# Nanobody substitutions against a Micrococcaceae peptidylprolyl isomerase

The target is a peptidylprolyl isomerase from Micrococcaceae.

Target sequence: AAVVLAVVLQLTAFSGNPTEDEFAALEAGLSSPSATATPSAQPTNGPDIPAADTAAGKVFTGEMTLNGNALGVEIDGTKAPQAAAVLKALSDGGSYNGSACHRLTTGETFSLLQCGGASASADPDYTWGPLENTPADNTYPAGTIAVARSGDNAYGNGKQFFIVYKDTVIPADSAGGYTVVGKVTSGLETVTNIASAGITPGSNATDGAPAQPVTIDSFSLK

Starting nanobody, numbered sequentially along the chain: EVQLVESGGGVVQPGGSLRLSCAASGFTVSSRNMYWYRQAAGIERELIASITTDGTINYVDSVKGRFTISRDNSENTMYLQMNSLRAEDTGLYYCAAFPGYFYPSLPYWGQGTLVTVSS

The two are predicted to dock like this:
Amino acid sequence: AAVVLAVVLQLTAFSGNPTEDEFAALEAGLSSPSATATPSAQPTNGPDIPAADTAAGKVFTGEMTLNGNALGVEIDGTKAPQAAAVLKALSDGGSYNGSACHRLTTGETFSLLQCGGASASADPDYTWGPLENTPADNTYPAGTIAVARSGDNAYGNGKQFFIVYKDTVIPADSAGGYTVVGKVTSGLETVTNIASAGITPGSNATDGAPAQPVTIDSFSLK
Amino acid sequence: EVQLVESGGGVVQPGGSLRLSCAASGFTVSSRNMYWYRQAAGIERELIASITTDGTINYVDSVKGRFTISRDNSENTMYLQMNSLRAEDTGLYYCAAFPGYFYPSLPYWGQGTLVTVSS
């Protein structure tokens, strides 16, 4: 059993660690408030976060245009009502129009395009939770649309989302996985074409800014 | 260069104890949230314990009361004290640090240390 365990663990282990430069660059974004005593209060969403009821039980269909190329999308309020409410409200308000997809990963099992923010930094003024519809096996199939969040924080969701363009595995942290809010229904090759152009040269060859900048021209849901 | 090196794994009988170490270089253990994961055969790595920069500690239910995570800044090392070990604790144990505040991120892993609990 132990021998079989070791062999299987080696074959299924994640490969690849971030570079020292990637680690150091992210460290500069870790300026946190001073530590306080940790009471056991359950977080709640602030008043700027749309109520989950506005999307509960609904499936929205629509289109996201990246650099002039259309993706069909489906956003699923039956499985992720809070996340669906947020994406619907932000798309209706035009919040994504003209914004960037600032981050691309090209690892064999870590393949995503991350969108909806101006930079890698979290949006401290728009945070919400809880996590919804997270994969039990930490696997995100190609076409998945999921919500990015701050680490170890079930209420650390913001405005950013990511599109998985090849089957991806992301280990859970102490908060769990990532909310799967929907899927690409057509045009996923738009994302794979972006990925094929690669990442801007830098310290991490498989995680960085897309070599061709990506703009969300529009994101509309019905 | 950022490195994490686990040690202290071995073969132990049920009810026994082991202390795992995770020696870090290239960063200070107190400057990152740090984690222990374990991986049993045919199963992906599961988080079992974490310690945040502000000292908040979390355990999954299956190890609460038996395992203790700690760190020693003077040795730049994180530890996992494992008591009352059971057969289901058998696996490859990894320490991990996440590189930043923005996710999704892949953890930065050590090489793993094998723990075998057998009668």

All structures and binding outcomes here are computed rather than measured.

## Trial 1: S105D

What happens when serine 105, in the binder's CDR3 loop, becomes aspartate?

Prediction: S105D is expected to be a weaker binder than the starting design, which remains the template. Serine only grazes the target. Aspartate forms a salt bridge with target R103 but sits near the like-charged D207, and the pose shifts, losing contacts with target P18 and F23. Added bulk or repulsion may outweigh the salt bridge.

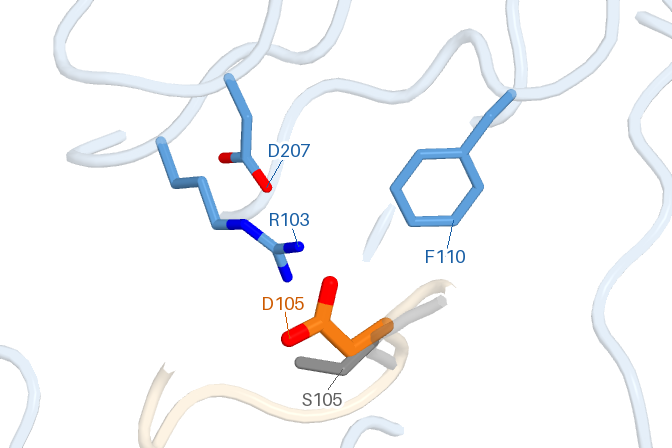
S105D, with the old side chain in gray, the new one in orange, and target R103, F110 and D207 in blue. Throughout, dashed lines are the polar contacts of just the one model drawn; the text follows the consensus of the predictions, so the two can differ.

## Trial 2: F102Y

Does adding a hydroxyl to this CDR3 ring matter?

Prediction: F102Y leaves expected binding about the same and is not kept. Phenylalanine rests against target A120, whereas tyrosine, in a shifted pose, meets P33, A122, A148, R149 and Q160. Binder W109 loses contact with target P171, possibly offsetting any gain.

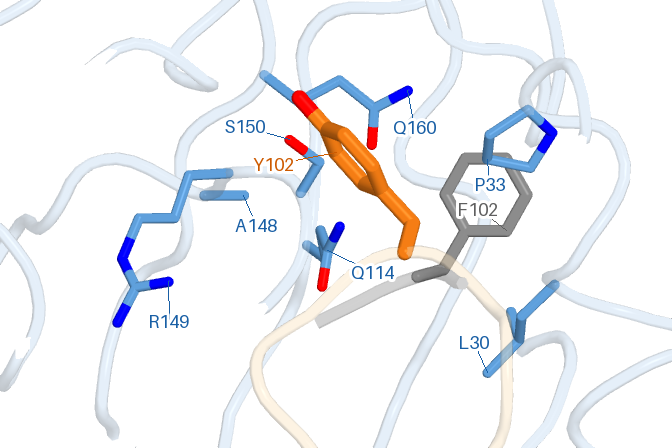
F102Y among target residues including P33, A148, R149 and Q160.

## Trial 3: S50I

How does isoleucine fare in place of serine in CDR2?

Prediction: S50I is expected to be a much weaker binder. Serine lightly brushes target S174, and the variant cannot be placed reliably on the target. A branched, nonpolar side chain may crowd this spot, though there are no new contacts to confirm it.

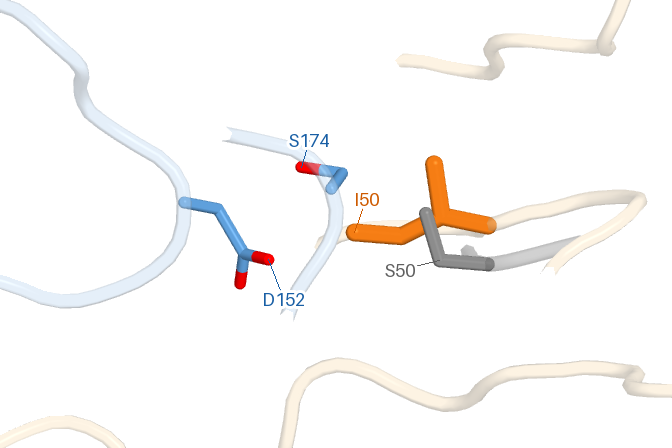
S50I with target D152 and S174.

## Trial 4: Y108T

What follows when the tyrosine at the end of CDR3 becomes threonine?

Prediction: A weaker binder is expected from Y108T. Tyrosine lies against target N17, P18 and the helix residue F23, while threonine makes no lasting contact. The pose shifts, and binder P99 also leaves F23. Threonine is probably too small to cover this surface.

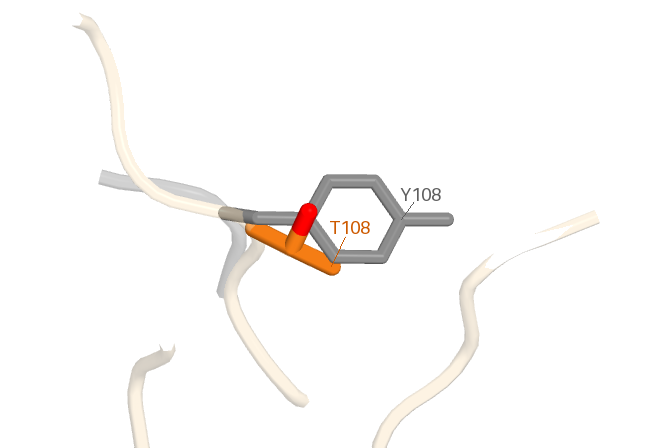
Y108T, with the old binder superimposed on the new pose and no target residue near enough to show.

## Trial 5: Y35K

What does lysine do in place of this CDR1 tyrosine?

Prediction: Y35K is expected to bind much more weakly. Tyrosine both packs against and hydrogen-bonds to target D152, whereas the variant has no dependable pose. Lysine could in principle pair with aspartate, but its flexible chain apparently cannot replace a ring that holds a hydroxyl in position.

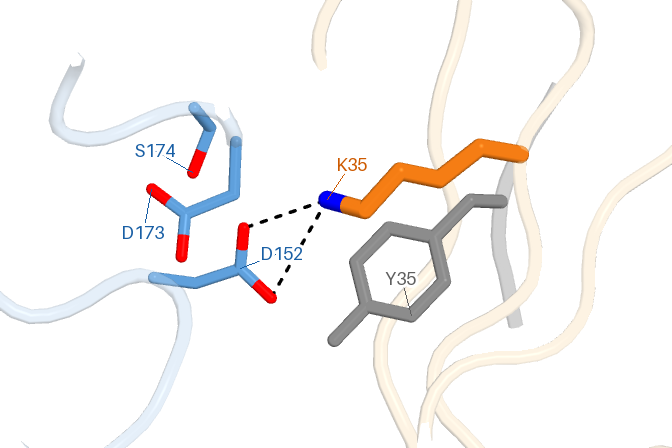
Y35K with target D152, D173 and S174.

## Trial 6: Y103R

How does exchanging tyrosine for arginine in the middle of CDR3 affect the design?

Prediction: Y103R is expected to be a much stronger binder and becomes the template. Tyrosine lies against target loop residues S150, G151 and Y178. In a shifted pose, arginine retains G151 and Y178, adds packing and a backbone-to-backbone hydrogen bond with R149, and forms salt bridges with D152 and D173. Matching these acidic loops with a positive charge likely outweighs the lost contact between binder F102 and target A120.

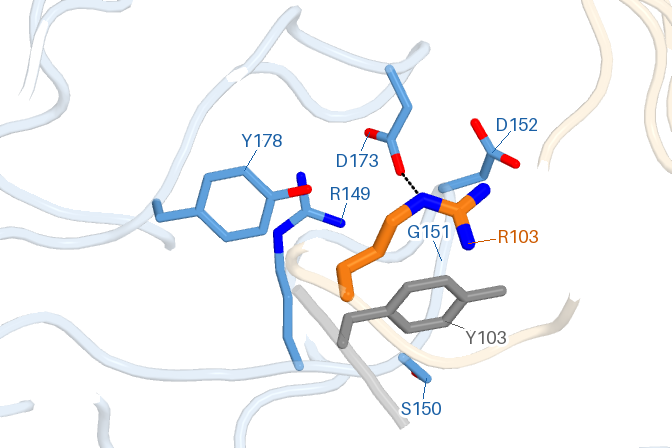
Y103R among target residues including R149, D152, D173 and Y178.

## Trial 7: R103Q

What if the binder's new arginine becomes glutamine, which is polar but neutral?

Prediction: R103Q is expected to be a much weaker binder than the new template. Glutamine still packs against target R149 but loses the salt bridges and the backbone hydrogen bond. The backbone bond between binder Y101 and target G151 also goes, suggesting that arginine helps seat the neighboring stretch of CDR3.

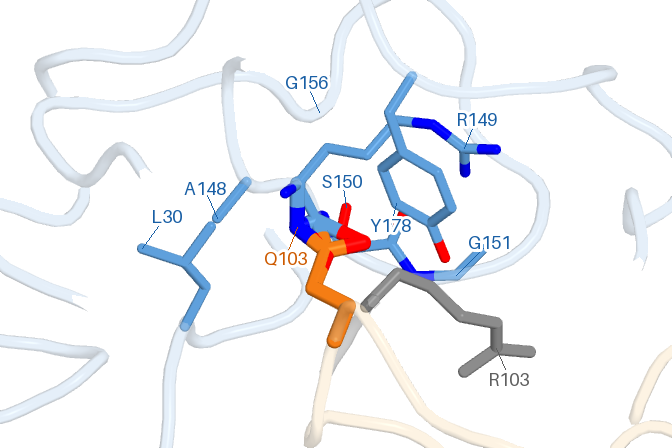
R103Q near target R149, S150, G151 and Y178.

## Trial 8: S105Y

What is the effect of an aromatic side chain at CDR3 position 105?

Prediction: Weaker binding is expected with S105Y. Tyrosine packs against the target's R103, which serine only skims, and binder F102 gains contact with target S150. These gains do not explain the decline. Since aspartate also fares worse, the position may prefer a small residue.

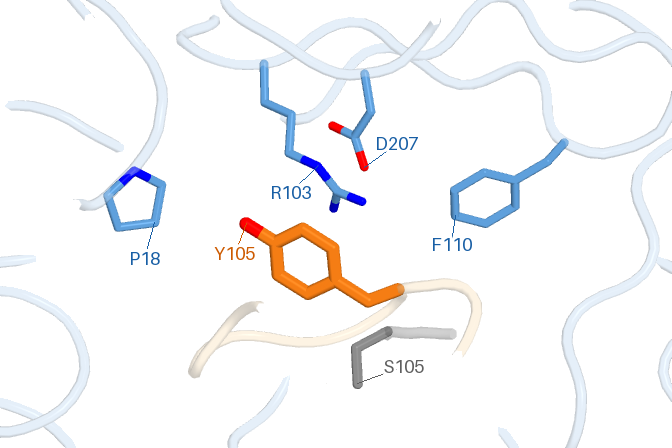
S105Y with target P18, R103, F110 and D207.

## Trial 9: F98W

Does enlarging the ring near the start of CDR3 change anything?

Prediction: F98W is expected to bind about as well as the template, which keeps phenylalanine. Either ring rests against target D173, so the larger one finds no new partner. The pose shifts and binder P104 loses contact with target F110, at no evident cost.

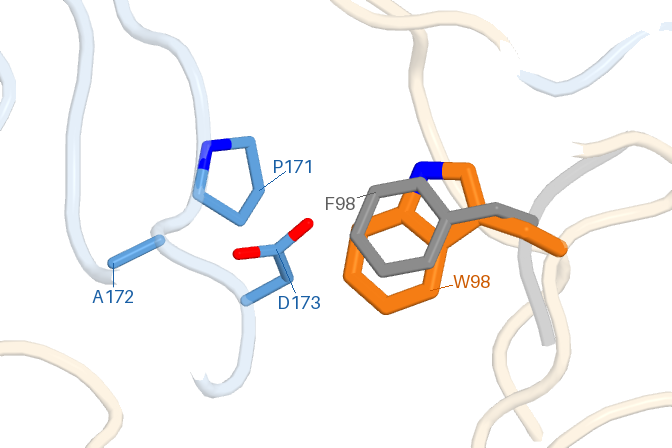
F98W with target P171, A172 and D173.

## Trial 10: R103E

What comes of reversing the charge at binder position 103?

Prediction: A much weaker binder is expected from R103E. The salt bridges and backbone hydrogen bond disappear, and in a shifted pose glutamate merely grazes target R103, Q114, R149 and Y178. Binder Y101 again loses its bond to target G151. Repulsion from target D152 and D173 plausibly keeps glutamate out of arginine's place.

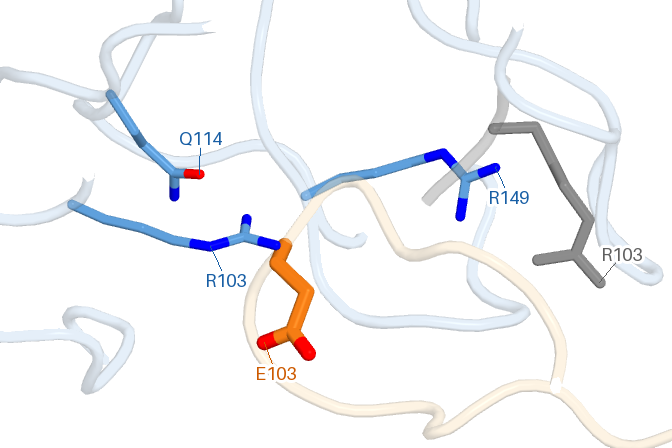
R103E with target R103, Q114 and R149, the old binder superimposed on the new pose.

## Trial 11: R32Y

How does the design respond when this CDR1 arginine becomes tyrosine?

Prediction: R32Y is expected to be a much weaker binder. Arginine grips the target helix, lying against F23 and forming a salt bridge with E27. The variant adopts a different pose, with tyrosine hydrogen-bonded to target N204. That grip therefore seems important for orienting the nanobody.

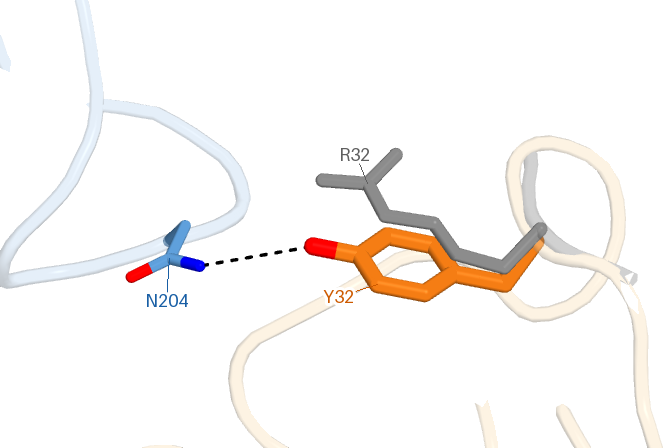
R32Y with target N204, the old binder superimposed on the new pose.

## Trial 12: R103L

What happens with nonpolar leucine at binder position 103?

Prediction: R103L is expected to bind more weakly. Leucine loses the salt bridges but preserves the backbone hydrogen bond with target R149 and packs against G151, D173 and Y178. This may explain why it costs less than glutamine or glutamate, and suggests that arginine contributes through both fit and charge.

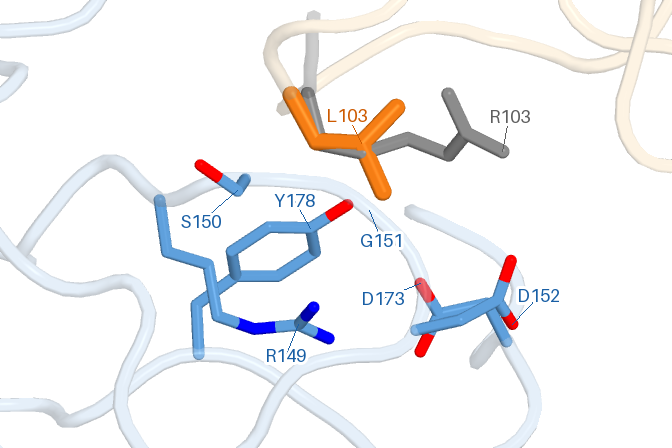
R103L near target R149, G151, D152, D173 and Y178.

## Trial 13: P104F

What results from replacing this CDR3 proline with phenylalanine?

Prediction: Much weaker binding is expected for P104F. Proline nestles among target F110, L112, A148, F162, I170 and Y178, and its backbone hydrogen-bonds to the target's R103. The variant yields no reliable pose. Phenylalanine may overfill this hydrophobic pocket, and it lacks the backbone constraint that probably shapes the loop.

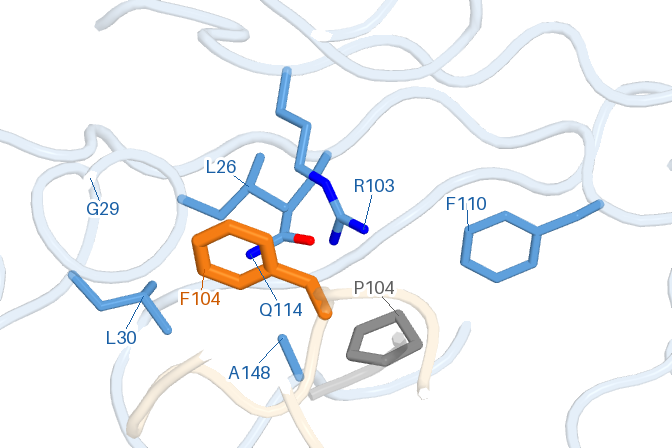
P104F overlaid on the earlier design's pose, near target R103, F110, Q114 and A148.

## Trial 14: G100S

What does giving CDR3 glycine 100 a small side chain do?

Prediction: G100S is expected to be a stronger binder and is carried forward as the template. Glycine has no persistent contact, and serine only brushes target L26. However, the pose shifts, bringing binder Y37 against target P171 and binder F102 against target A120 and S121. The benefit may be indirect, with serine restricting a flexible backbone.

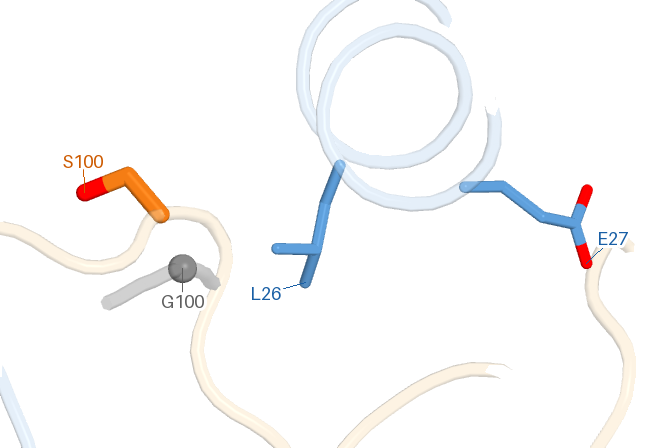
G100S with target L26 and E27.

## Trial 15: Y35L

How does leucine compare with tyrosine at CDR1 position 35?

Prediction: Y35L is expected to be a weaker binder. Leucine gives up the hydrogen bond and packing with target D152 and finds no steady partner. As the pose shifts, contacts with target A120, S121 and V169 also disappear. Together with the lysine result, this suggests a need for tyrosine's reach and hydroxyl.

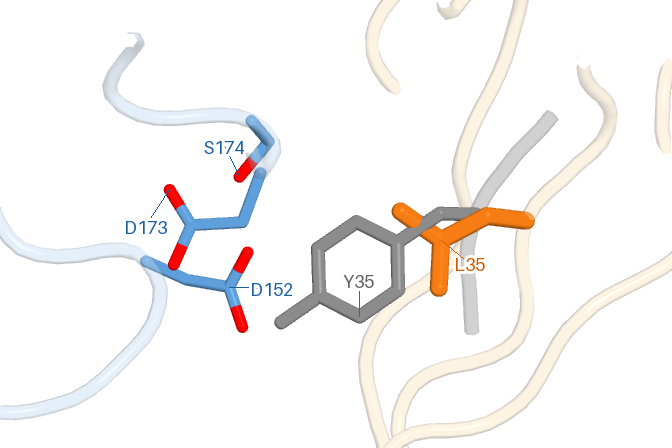
Y35L with target D152, D173 and S174.

## Trial 16: P104T

What if binder P104 becomes threonine, a residue of similar size?

Prediction: P104T is expected to bind much more weakly. Proline occupies the hydrophobic pocket, whereas the variant cannot be positioned with confidence. Because both small and large replacements fare badly, proline's ring shape and rigidity probably matter beyond size alone.

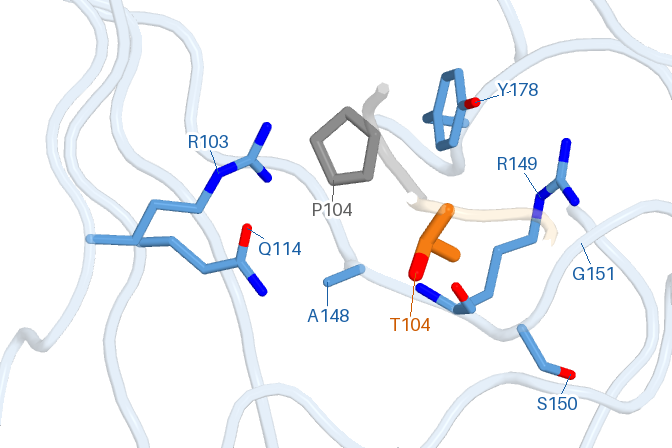
P104T overlaid on the earlier design's pose, near target R103, A148, R149 and Y178.

## Trial 17: N58G

Does removing this CDR2 side chain make a difference?

Prediction: Expected binding is essentially unchanged by N58G, so the substitution is not kept. Asparagine only skims target S174, and glycine makes no lasting contact. Binder Y101 gains target L30 while binder F102 loses target S121. The asparagine appears to contribute little.

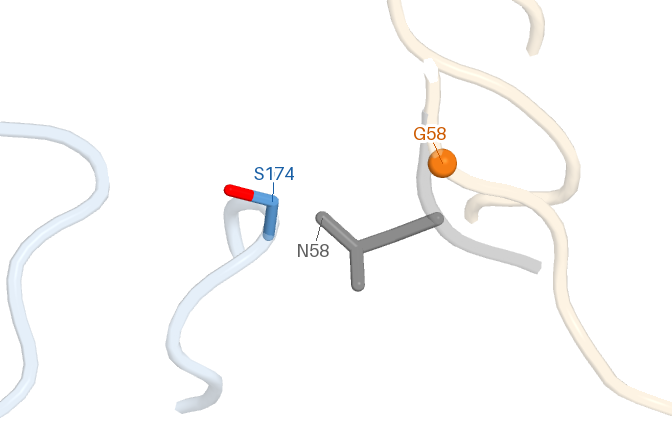
N58G with target S174.

## The best design

The final template carries Y103R and G100S. It is expected to be a much stronger binder than the starting design, and its interface is predicted with confidence.

Final sequence: EVQLVESGGGVVQPGGSLRLSCAASGFTVSSRNMYWYRQAAGIERELIASITTDGTINYVDSVKGRFTISRDNSENTMYLQMNSLRAEDTGLYYCAAFPSYFRPSLPYWGQGTLVTVSS

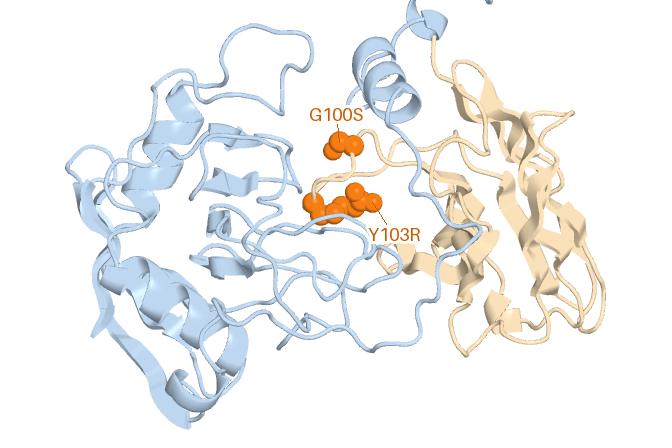
The final complex, with the target in pale blue, the binder in pale orange and the side chains changed by G100S and Y103R as orange spheres.

## What this target wants from a binder

The predictions favor a CDR3 that pairs a long, positive side chain with a compact, rigid one. Binder R103 reaches target D152 and D173 while its backbone bonds to R149, and binder P104 fills the adjoining hydrophobic pocket. Serine is preferred to glycine at binder position 100, perhaps because it steadies the loop.

Around this core, the models favor tyrosine at binder position 35 to hydrogen-bond with target D152, arginine at 32 to engage target F23 and E27, and tyrosine at 108 to cover target N17, P18 and F23.

The predictions argue against replacing these anchors, especially by removing the charge at binder position 103 or the proline at 104. They also disfavor the larger side chains tried at binder S50 and S105, even when new contacts form. F98W, F102Y and N58G are tolerated but bring no expected gain.